# An antibody Fv against GldH, mutant by mutant

The starting design is an antibody Fv that sits mainly across the strands of GldH, a gliding motility lipoprotein from Flavobacterium.

Target: MKAKLILFALVFVLTSCNKNEVYDEFNRDFSDNRWEAKDVKLFEFENIQSEGVCELKLHFGHISGFQFKEVPLEVEITTPDGKVETLPVVMKLIDESGNDIGDCTGDICDVFQTIKTFDILEKGKYKVAVKSKFTGPYLPNALGVGILIERQK

Starting design: VH: QVQLVQSGAEVKKPGSSVKVSCKASGGSSSRSYASWVRQAPGQGLEYLGYIYLKYGIARYNQKFKGRVTITADKSTSTAYMELSSLRSEDTAVYYCARTYKHHDDGREDEYWGQGTMVTVSS VL: DVVMTQSPLSLPVTLGQPASISCRSSQSLVRSEGNTMLYWFQQRPGQSPRRLIYKASNRDSGVPDRFSGSGSGTDFTLKISRVEAEDVGVYYCMQGIQSPRTFGQGTKLEIK

Folding the sequences together gives this model.
């Protein structure tokens, strides 16, 4: 029984498509698919042990054929020691030929963009705040925004 | 390895509704969608619609406009398909499928449930 | 709706011989970014469908390499290099370019 349990656990962990995933959360709370500058999306997680090199990726969900090629965002990262880093991010959604850059299923597209690499992802609590810096009253057709943290391969 | 287990066979009267469940065990819910496909006896496959699990947004075959509702419950890893105003021609095996897309290499994996027979008769 | 037309509808094959199934769509299945939204499925007798090929030419995990998909635009082919007894069943193509997703009529592969 112990050997079978160890074997199943090792096989599951080694064969899982999520083996490098540390954190993956997605916020889809956008009234009428509108993202206002005051609507800050918060992501909090507690890392229970230090990790090696990790990438922080921003995930943006949008309708295919988005009317803007780029979307300005601001990402604020609070590390366990309380230090705060603010990153300006430009999400690229549409290429120069008018094609979706993201991976689309039907009319919904997903873009993933690495915005930071941690040399070590320390143990402790992290906070990540994402807000739109779009200059209009709101960013239209926003379906979701998320944070993905993965161990570097 | 992902397994999809569907709810059991149902016998329904015309005009009623049926709700079929599809529970996934194993795997990740990240960037996956759940599809519903039916097969009438002796016939081919017909697509009902799908739900983007991460968004909770469903898309439907307009042939079933207003009669089909596809939902998901993240906490139980279960997708649902409800078909209302049942007719005899809705008699079919209803399959769920779950498709997983990997953002870093474009690879896809897809798993199918065992099917649920729905019989509509008076 | 996009119409998917398969040929042949019935395909008797001798064990160990190749098999080829054609699928034609009523419009291009190529998305603007270059992906071809064409899929192949196998349904063995009494079983659920199983996807074999996604995006025209990519084999799903666990699918034997004797299965291959090719084609572009509106004309697609599923090939089985050497038919085995376990390959008996009905094969379907499906388009994913436009809602609703639609299947071909199916091709019944049988051993002679």
């Amino acid at each position: 029984m112990k050997a079978k349990l160890i074997l199943f656990a090792l096989v599951f962990v080694l064969t899982s498509c999520n083996k490098n995933e540390v954190y993956d959360e997605f916020n889809r709370d956008f009234s009428d698919n509108r993202w206002e500058a005051k609507d800050v999306k918060l992501f909090e997680f507690e890392n229970i042990q230090s990790e090696g090199v990790c990438e922080l990726k921003l995930h943006f969900g949008h309708i295919s054929g988005f009317q803007f090629k780029e979307v300005p965002l601001e990402v604020e990262i609070t590390t366990p020691d309380g230090k705060v880093e603010t990153l300006p991010v430009v999400m690229k959604l549409i290429d120069e030929s008018g094609n979706d850059i993201g991976d689309c299923t039907g009319d919904i597209c997903d873009v993933f963009q690495t915005i930071k690499t941690f040399d070590i992802l320390e143990k402790g609590k992290y906070k990540v705040a994402v807000k739109s810096k779009f200059t209009g009253p709101y960013l239209p057709n926003a379906l979701g925004v998320g944070i993905l943290i993965e161990r570097q391969k | 390895q992902v397994q999809l287990v569907q709810s059991g066979a149902e016998v329904k009267k015309p005009g009623s509704s049926v709700k079929v469940s599809c529970k996934a065990s194993g795997g990740s819910s990240s960037r996956s969608y759940a599809s519903w496909v039916r097969q009438a006896p002796g016939q081919g496959l017909e697509y009902l619609g799908y739900i983007y699990l991460k968004y909770g947004i469903a898309r439907y075959n307009q042939k079933f406009k207003g009669r089909v509702t596809i939902t998901a419950d993240k906490s139980t890893s279960t997708a649902y398909m409800e078909l209302s105003s049942l007719r005899s021609e809705d008699t079919a095996v209803y399959y769920c499928a779950r498709t997983y897309k990997h953002h870093d290499d474009g690879r896809e994996d897809e798993y199918w449930g065992q099917g649920t027979m729905v019989t509509v008769s008076s | 709706d996009v119409v998917m037309t398969q040929s042949p509808l019935s395909l008797p094959v001798t064990l160990g011989q190749p098999a080829s199934i054609s699928c034609r769509s009523s419009q291009s299945l190529v998305r603007s970014e270059g992906n071809t939204m064409l899929y192949w499925f196998q349904q063995r007798p009494g079983q659920s469908p199983r996807r074999l090929i996604y995006k025209a030419s990519n084999r799903d995990s666990g699918v034997p390499d004797r299965f291959s998909g090719s084609g572009s635009g509106t004309d697609f082919t599923l090939k089985i290099s050497r038919v085995e007894a376990e390959d008996v069943g009905v094969y379907y193509c499906m388009q994913g370019i436009q809602s609703p997703r639609t299947f071909g009529q199916g091709t019944k592969l049988e051993i002679k």

Numbering is sequential along each chain. Binder residues are marked VH or VL, and all others belong to the target.

In CDR-H2, VH Tyr55 lies among Phe26, Ile108 and Leu143, while VH Arg59 pairs with Asp107. From CDR-H3, VH His103 rests on Phe112 and Leu148. VH Lys101 and VL Lys55 meet Asp103, and VL Arg31 meets Asp100. All structures and outcomes are computed rather than measured, with each substitution's effect inferred from a score for the predicted interface.

## 1. VH H103Y + VL R31Y

What happens with tyrosine at both positions?

Result: The mutant is inferior to the start by the score. VH Tyr103 touches Asn18, giving up histidine's hydrogen bonds to Lys57 and Glu150 and its seat on Phe112 and Leu148. VL Tyr31 replaces the Asp100 salt bridge with a hydrogen bond and loses the Gly106 backbone. Either substitution could be responsible.

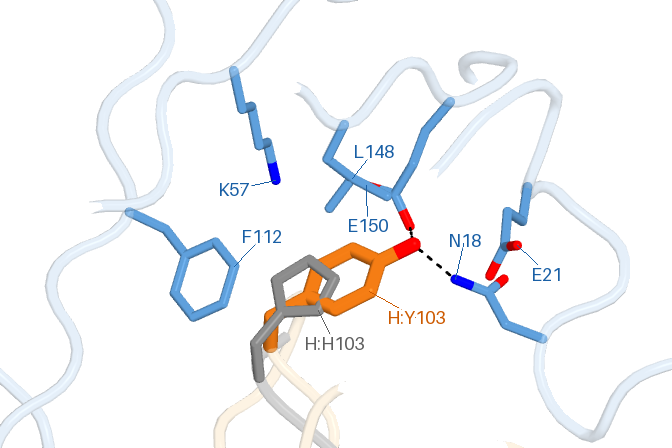
VH H103Y, old side chain gray and new orange, with target Asn18, Phe112 and Glu150 in blue. The close-ups each come from a single predicted structure, whose polar contacts are dashed; the text follows the consensus of the predictions, so the two can differ.

## 2. VH R59I

Can isoleucine stand in for this arginine?

Result: The substitution is computed to be strongly unfavorable. No reliable pose emerges. A short hydrocarbon side chain cannot form arginine's salt bridge with Asp107, which suggests that this charge pair helps anchor CDR-H2.

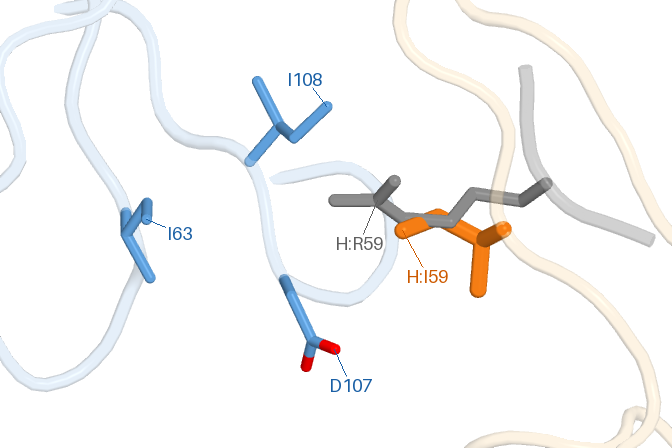
VH R59I with target Ile63, Asp107 and Ile108.

## 3. VH S30G + Y52R

How do glycine in CDR-H1 and arginine in CDR-H2 fare?

Result: By the score, the pair is far inferior. The binder cannot be placed with confidence. VH Ser30 only grazes Asp24, whereas VH Tyr52 lies against Thr105 and Ile108 and hydrogen-bonds to the Thr105 backbone. Losing the ring is the likelier cause, though it is not tested alone.

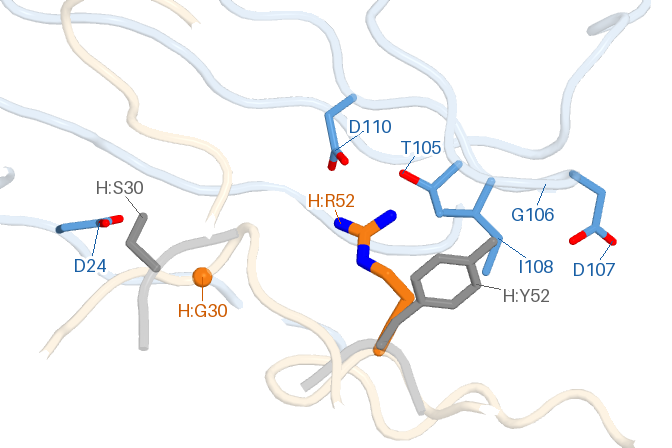
VH S30G + Y52R overlaid on the earlier pose, with target Asp24, Thr105 and Ile108.

## 4. VH R59P + H103N

What do proline and asparagine do here?

Result: They are computed to be highly unfavorable. VH Pro59 loses Asp107, and VH Asn103 merely brushes Phe112, Leu148 and Glu150. The binder shifts, gaining some contacts but dropping hydrogen bonds to the Cys104 and Thr105 backbones. Both substitutions may contribute.

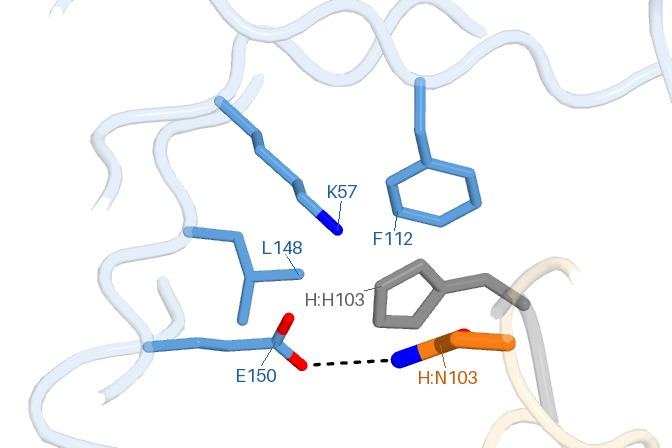
VH H103N with target Lys57, Phe112, Leu148 and Glu150.

## 5. VL S32H

Does a larger polar side chain in CDR-L1 matter?

Result: The score is essentially unchanged, and the start remains the running best. Serine hardly reaches Asn99, while the histidine residue hydrogen-bonds to Asn99 and Asp100. These bonds may only repay the cost of displacing water.

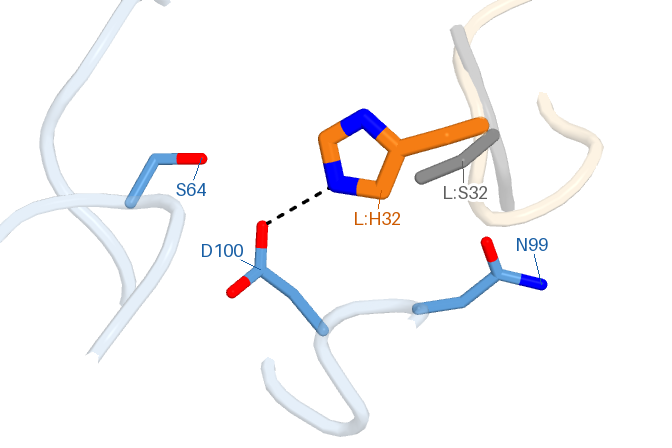
VL S32H with target Asn99 and Asp100.

## 6. VH Y55D

What if this tyrosine becomes aspartate?

Result: The mutant is far inferior by the score. Its pose is uncertain. Tyrosine covers Phe26, Gly61, Ile108 and Leu143 and hydrogen-bonds to Asp110. Aspartate would probably uncover that largely nonpolar patch and bring a negative charge toward Asp110.

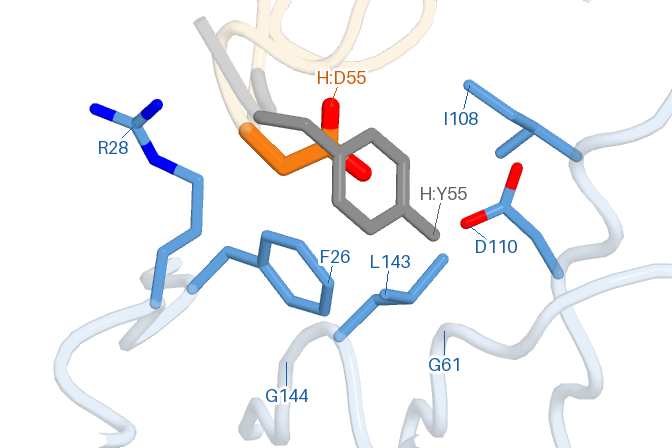
VH Y55D with target Phe26, Ile108, Asp110 and Leu143.

## 7. VH I57V + H103L

How does the target receive valine and leucine?

Result: This combination is computed to be unfavorable. The shorter VH Val57 keeps Ile108 but misses Leu143. VH Leu103 still covers Phe112 and Leu148 but cannot hydrogen-bond to Lys57 or Glu150. VH Lys101 also loses the Cys104 backbone, so the cost may be shared.

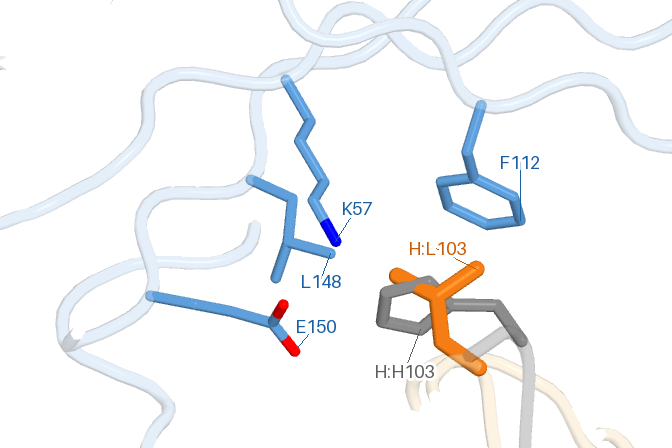
VH H103L with target Lys57, Phe112, Leu148 and Glu150.

## 8. VH S28T + G56D

What follows from two substitutions at the rim?

Result: The mutant is superior by the score and becomes the running best. VH Thr28 loses serine's faint contact with Cys17, and VH Asp56, like glycine, only skims Arg28. The pose shifts, moving the VH Tyr52 hydrogen bond from the Thr105 backbone to Asp110. That exchange, or attraction between aspartate and Arg28, may help, but neither substitution is isolated.

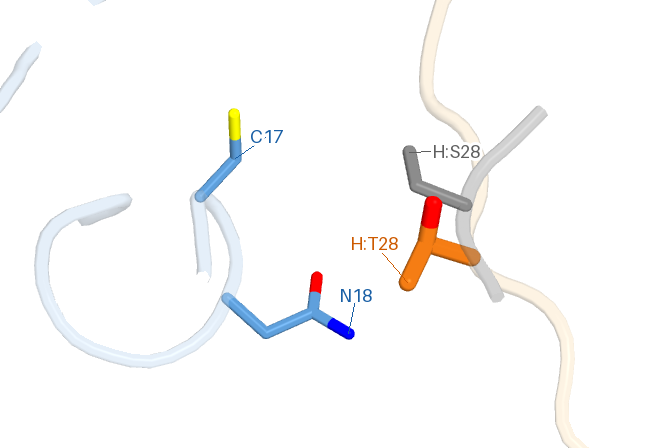
VH S28T with target Cys17 and Asn18.

## 9. VH D105Q + D109M

What if CDR-H3 sheds two negative charges?

Result: The change is computed to be strongly unfavorable. It leaves no dependable pose. In the running best, VH Asp105 has no lasting target contact and VH Asp109 leans on Leu14, so the contacts do not explain so large an effect.

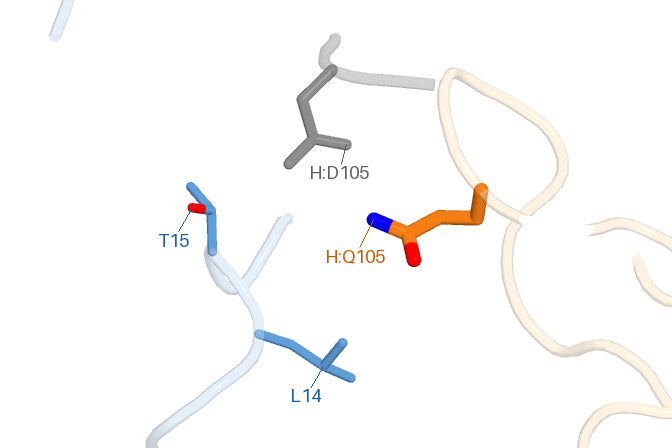
VH D105Q overlaid on the earlier pose, with target Leu14 and Thr15.

## 10. VH Y33S

Can serine take over from this CDR-H1 tyrosine?

Result: Serine is inferior by the score. The ring rests against Thr105, whereas serine makes no consistent contact. It keeps a hydroxyl but apparently lacks the reach.

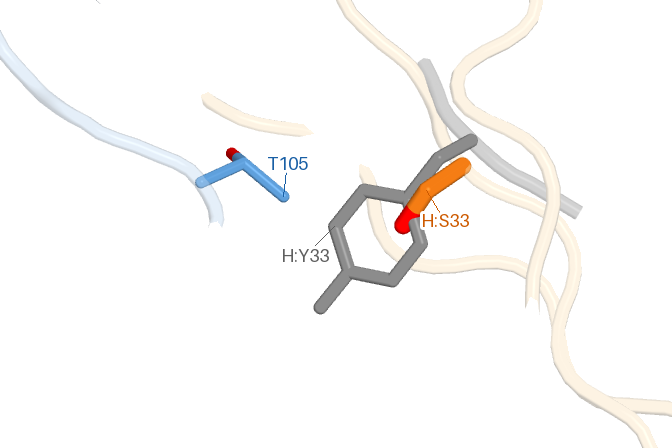
VH Y33S with target Thr105.

## 11. VH H102Y + VL E33Y

How does a peripheral tyrosine on each chain fare?

Result: The pair is computed to be favorable, and both join the running best. VH Tyr102 drops histidine's glancing contacts with Leu14 and Cys17, and VL Tyr33 only grazes Asn99. The contacts offer no clear explanation, although removing a glutamate near Asp100 may ease repulsion.

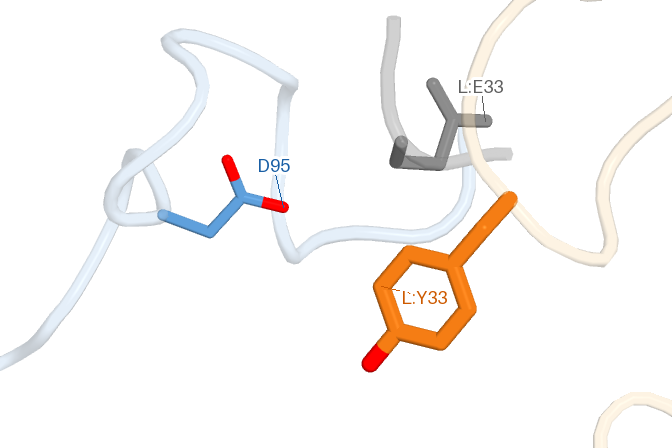
VL E33Y, with the old binder overlaid on the new pose and target Asp95 drawn.

## 12. VH H103V

What does valine alone do at this position?

Result: By the score, it is inferior to the running best. Valine keeps the packing against Phe112 and Leu148 but loses the Glu150 hydrogen bond. As with leucine, nonpolar contact seems to do only part of histidine's job.

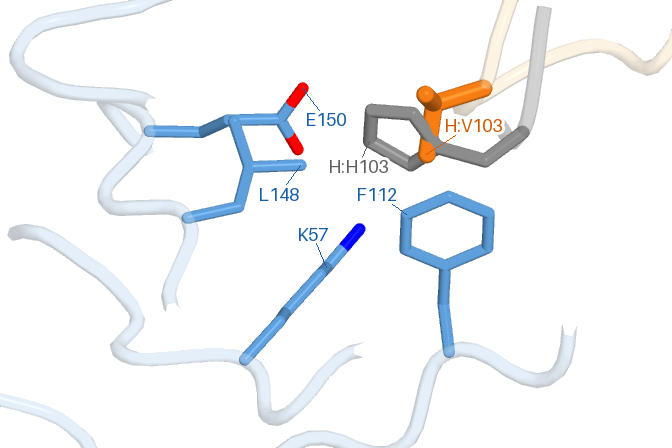
VH H103V with target Phe112, Leu148 and Glu150.

## 13. VH Y55F + R59Y

What comes of phenylalanine and tyrosine in CDR-H2?

Result: Together they are computed to be highly unfavorable. VH Phe55 preserves the ring's packing but lacks the hydroxyl for Asp110. VH Tyr59 offers Asp107 a hydrogen bond in place of a salt bridge. Elsewhere, VH Ile57 loses Leu143 and VL Arg31 its bridge to Asp100. Weaker pairing with the target's acids is a plausible cause.

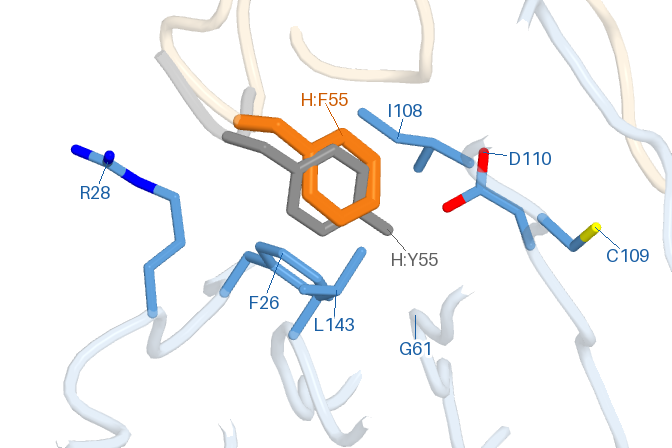
VH Y55F with target Phe26, Ile108, Asp110 and Leu143.

## 14. VH D56G + H103Y

What if glycine returns while tyrosine is tried again?

Result: This mutant is far inferior by the score. VH Tyr103 now lies on Phe112 and Leu148 but makes no bond to Glu150. VH Gly56 still skims Arg28, and VH Arg31 loses a salt bridge with Asp110. The two substitutions' shares cannot be separated.

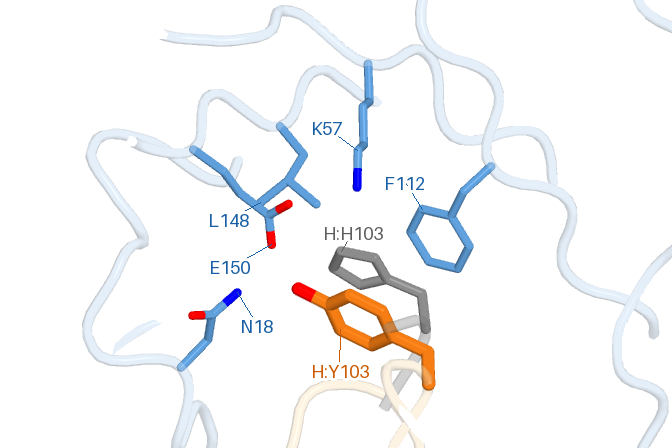
VH H103Y with target Phe112, Leu148 and Glu150.

## 15. VH K54L

How does leucine compare with this lysine?

Result: Leucine is computed to be favorable and is carried forward. Lysine touches Phe26 and His59; leucine keeps Phe26 and adds a backbone hydrogen bond with Arg28, although VH Lys101 loses the Cys104 backbone. An uncharged, nonpolar side chain probably suits a spot between an aromatic ring and a positive arginine.

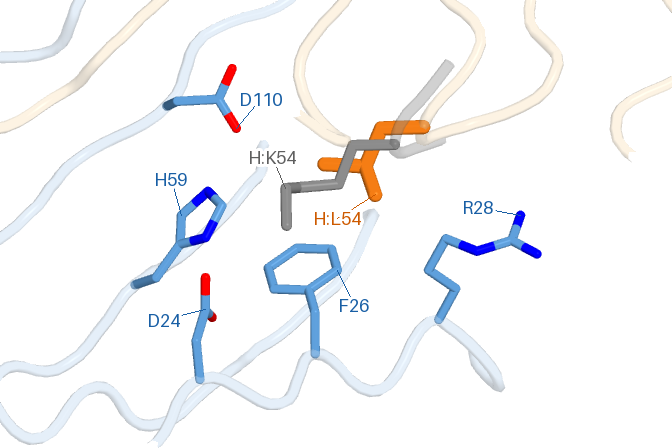
VH K54L with target Phe26, Arg28 and His59.

## What GldH wants from a binder

The overall best is mutant 15, carrying VH S28T + K54L + G56D + H102Y and VL E33Y. It is far superior to the start by the score, and its interface is confidently predicted.

Final design: VH: QVQLVQSGAEVKKPGSSVKVSCKASGGTSSRSYASWVRQAPGQGLEYLGYIYLLYDIARYNQKFKGRVTITADKSTSTAYMELSSLRSEDTAVYYCARTYKYHDDGREDEYWGQGTMVTVSS VL: DVVMTQSPLSLPVTLGQPASISCRSSQSLVRSYGNTMLYWFQQRPGQSPRRLIYKASNRDSGVPDRFSGSGSGTDFTLKISRVEAEDVGVYYCMQGIQSPRTFGQGTKLEIK

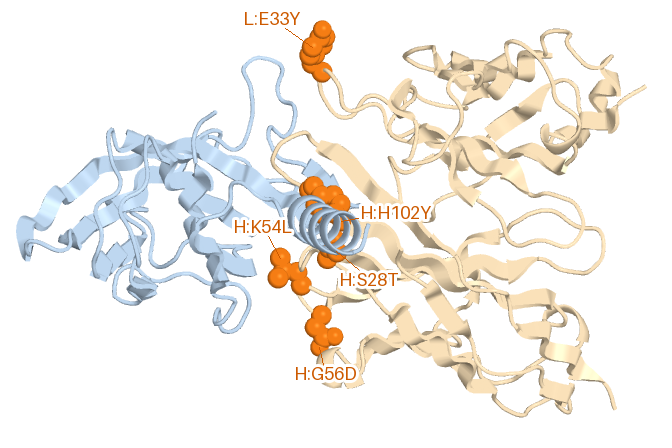
The final complex, target pale blue and binder pale orange, with side chains that differ from the start as orange spheres.

The predictions favor a nonpolar center: VH Leu54, VH Tyr55 and VH Ile57 over Phe26, Ile108 and Leu143, with VH Tyr33 and VH Tyr52 against Thr105. Tyrosine suits VH positions 52 and 55, where it both packs and hydrogen-bonds to Asp110.

Around that center, they favor positive side chains facing the target's acids: VH Arg59 at Asp107, VL Arg31 at Asp100, and VH Arg31, VH Lys101 and VL Lys55 at Asp103. Of these, only VH Arg59 is tested alone. At VH position 103 they prefer histidine, which covers Phe112 and Leu148 while bonding to Glu150.

They disfavor shrinking the contacting tyrosines, removing the charge of VH Arg59, and keeping packing at the expense of hydrogen bonds to the acids. Extra contacts at the rim, as with VL S32H, need not raise predicted affinity.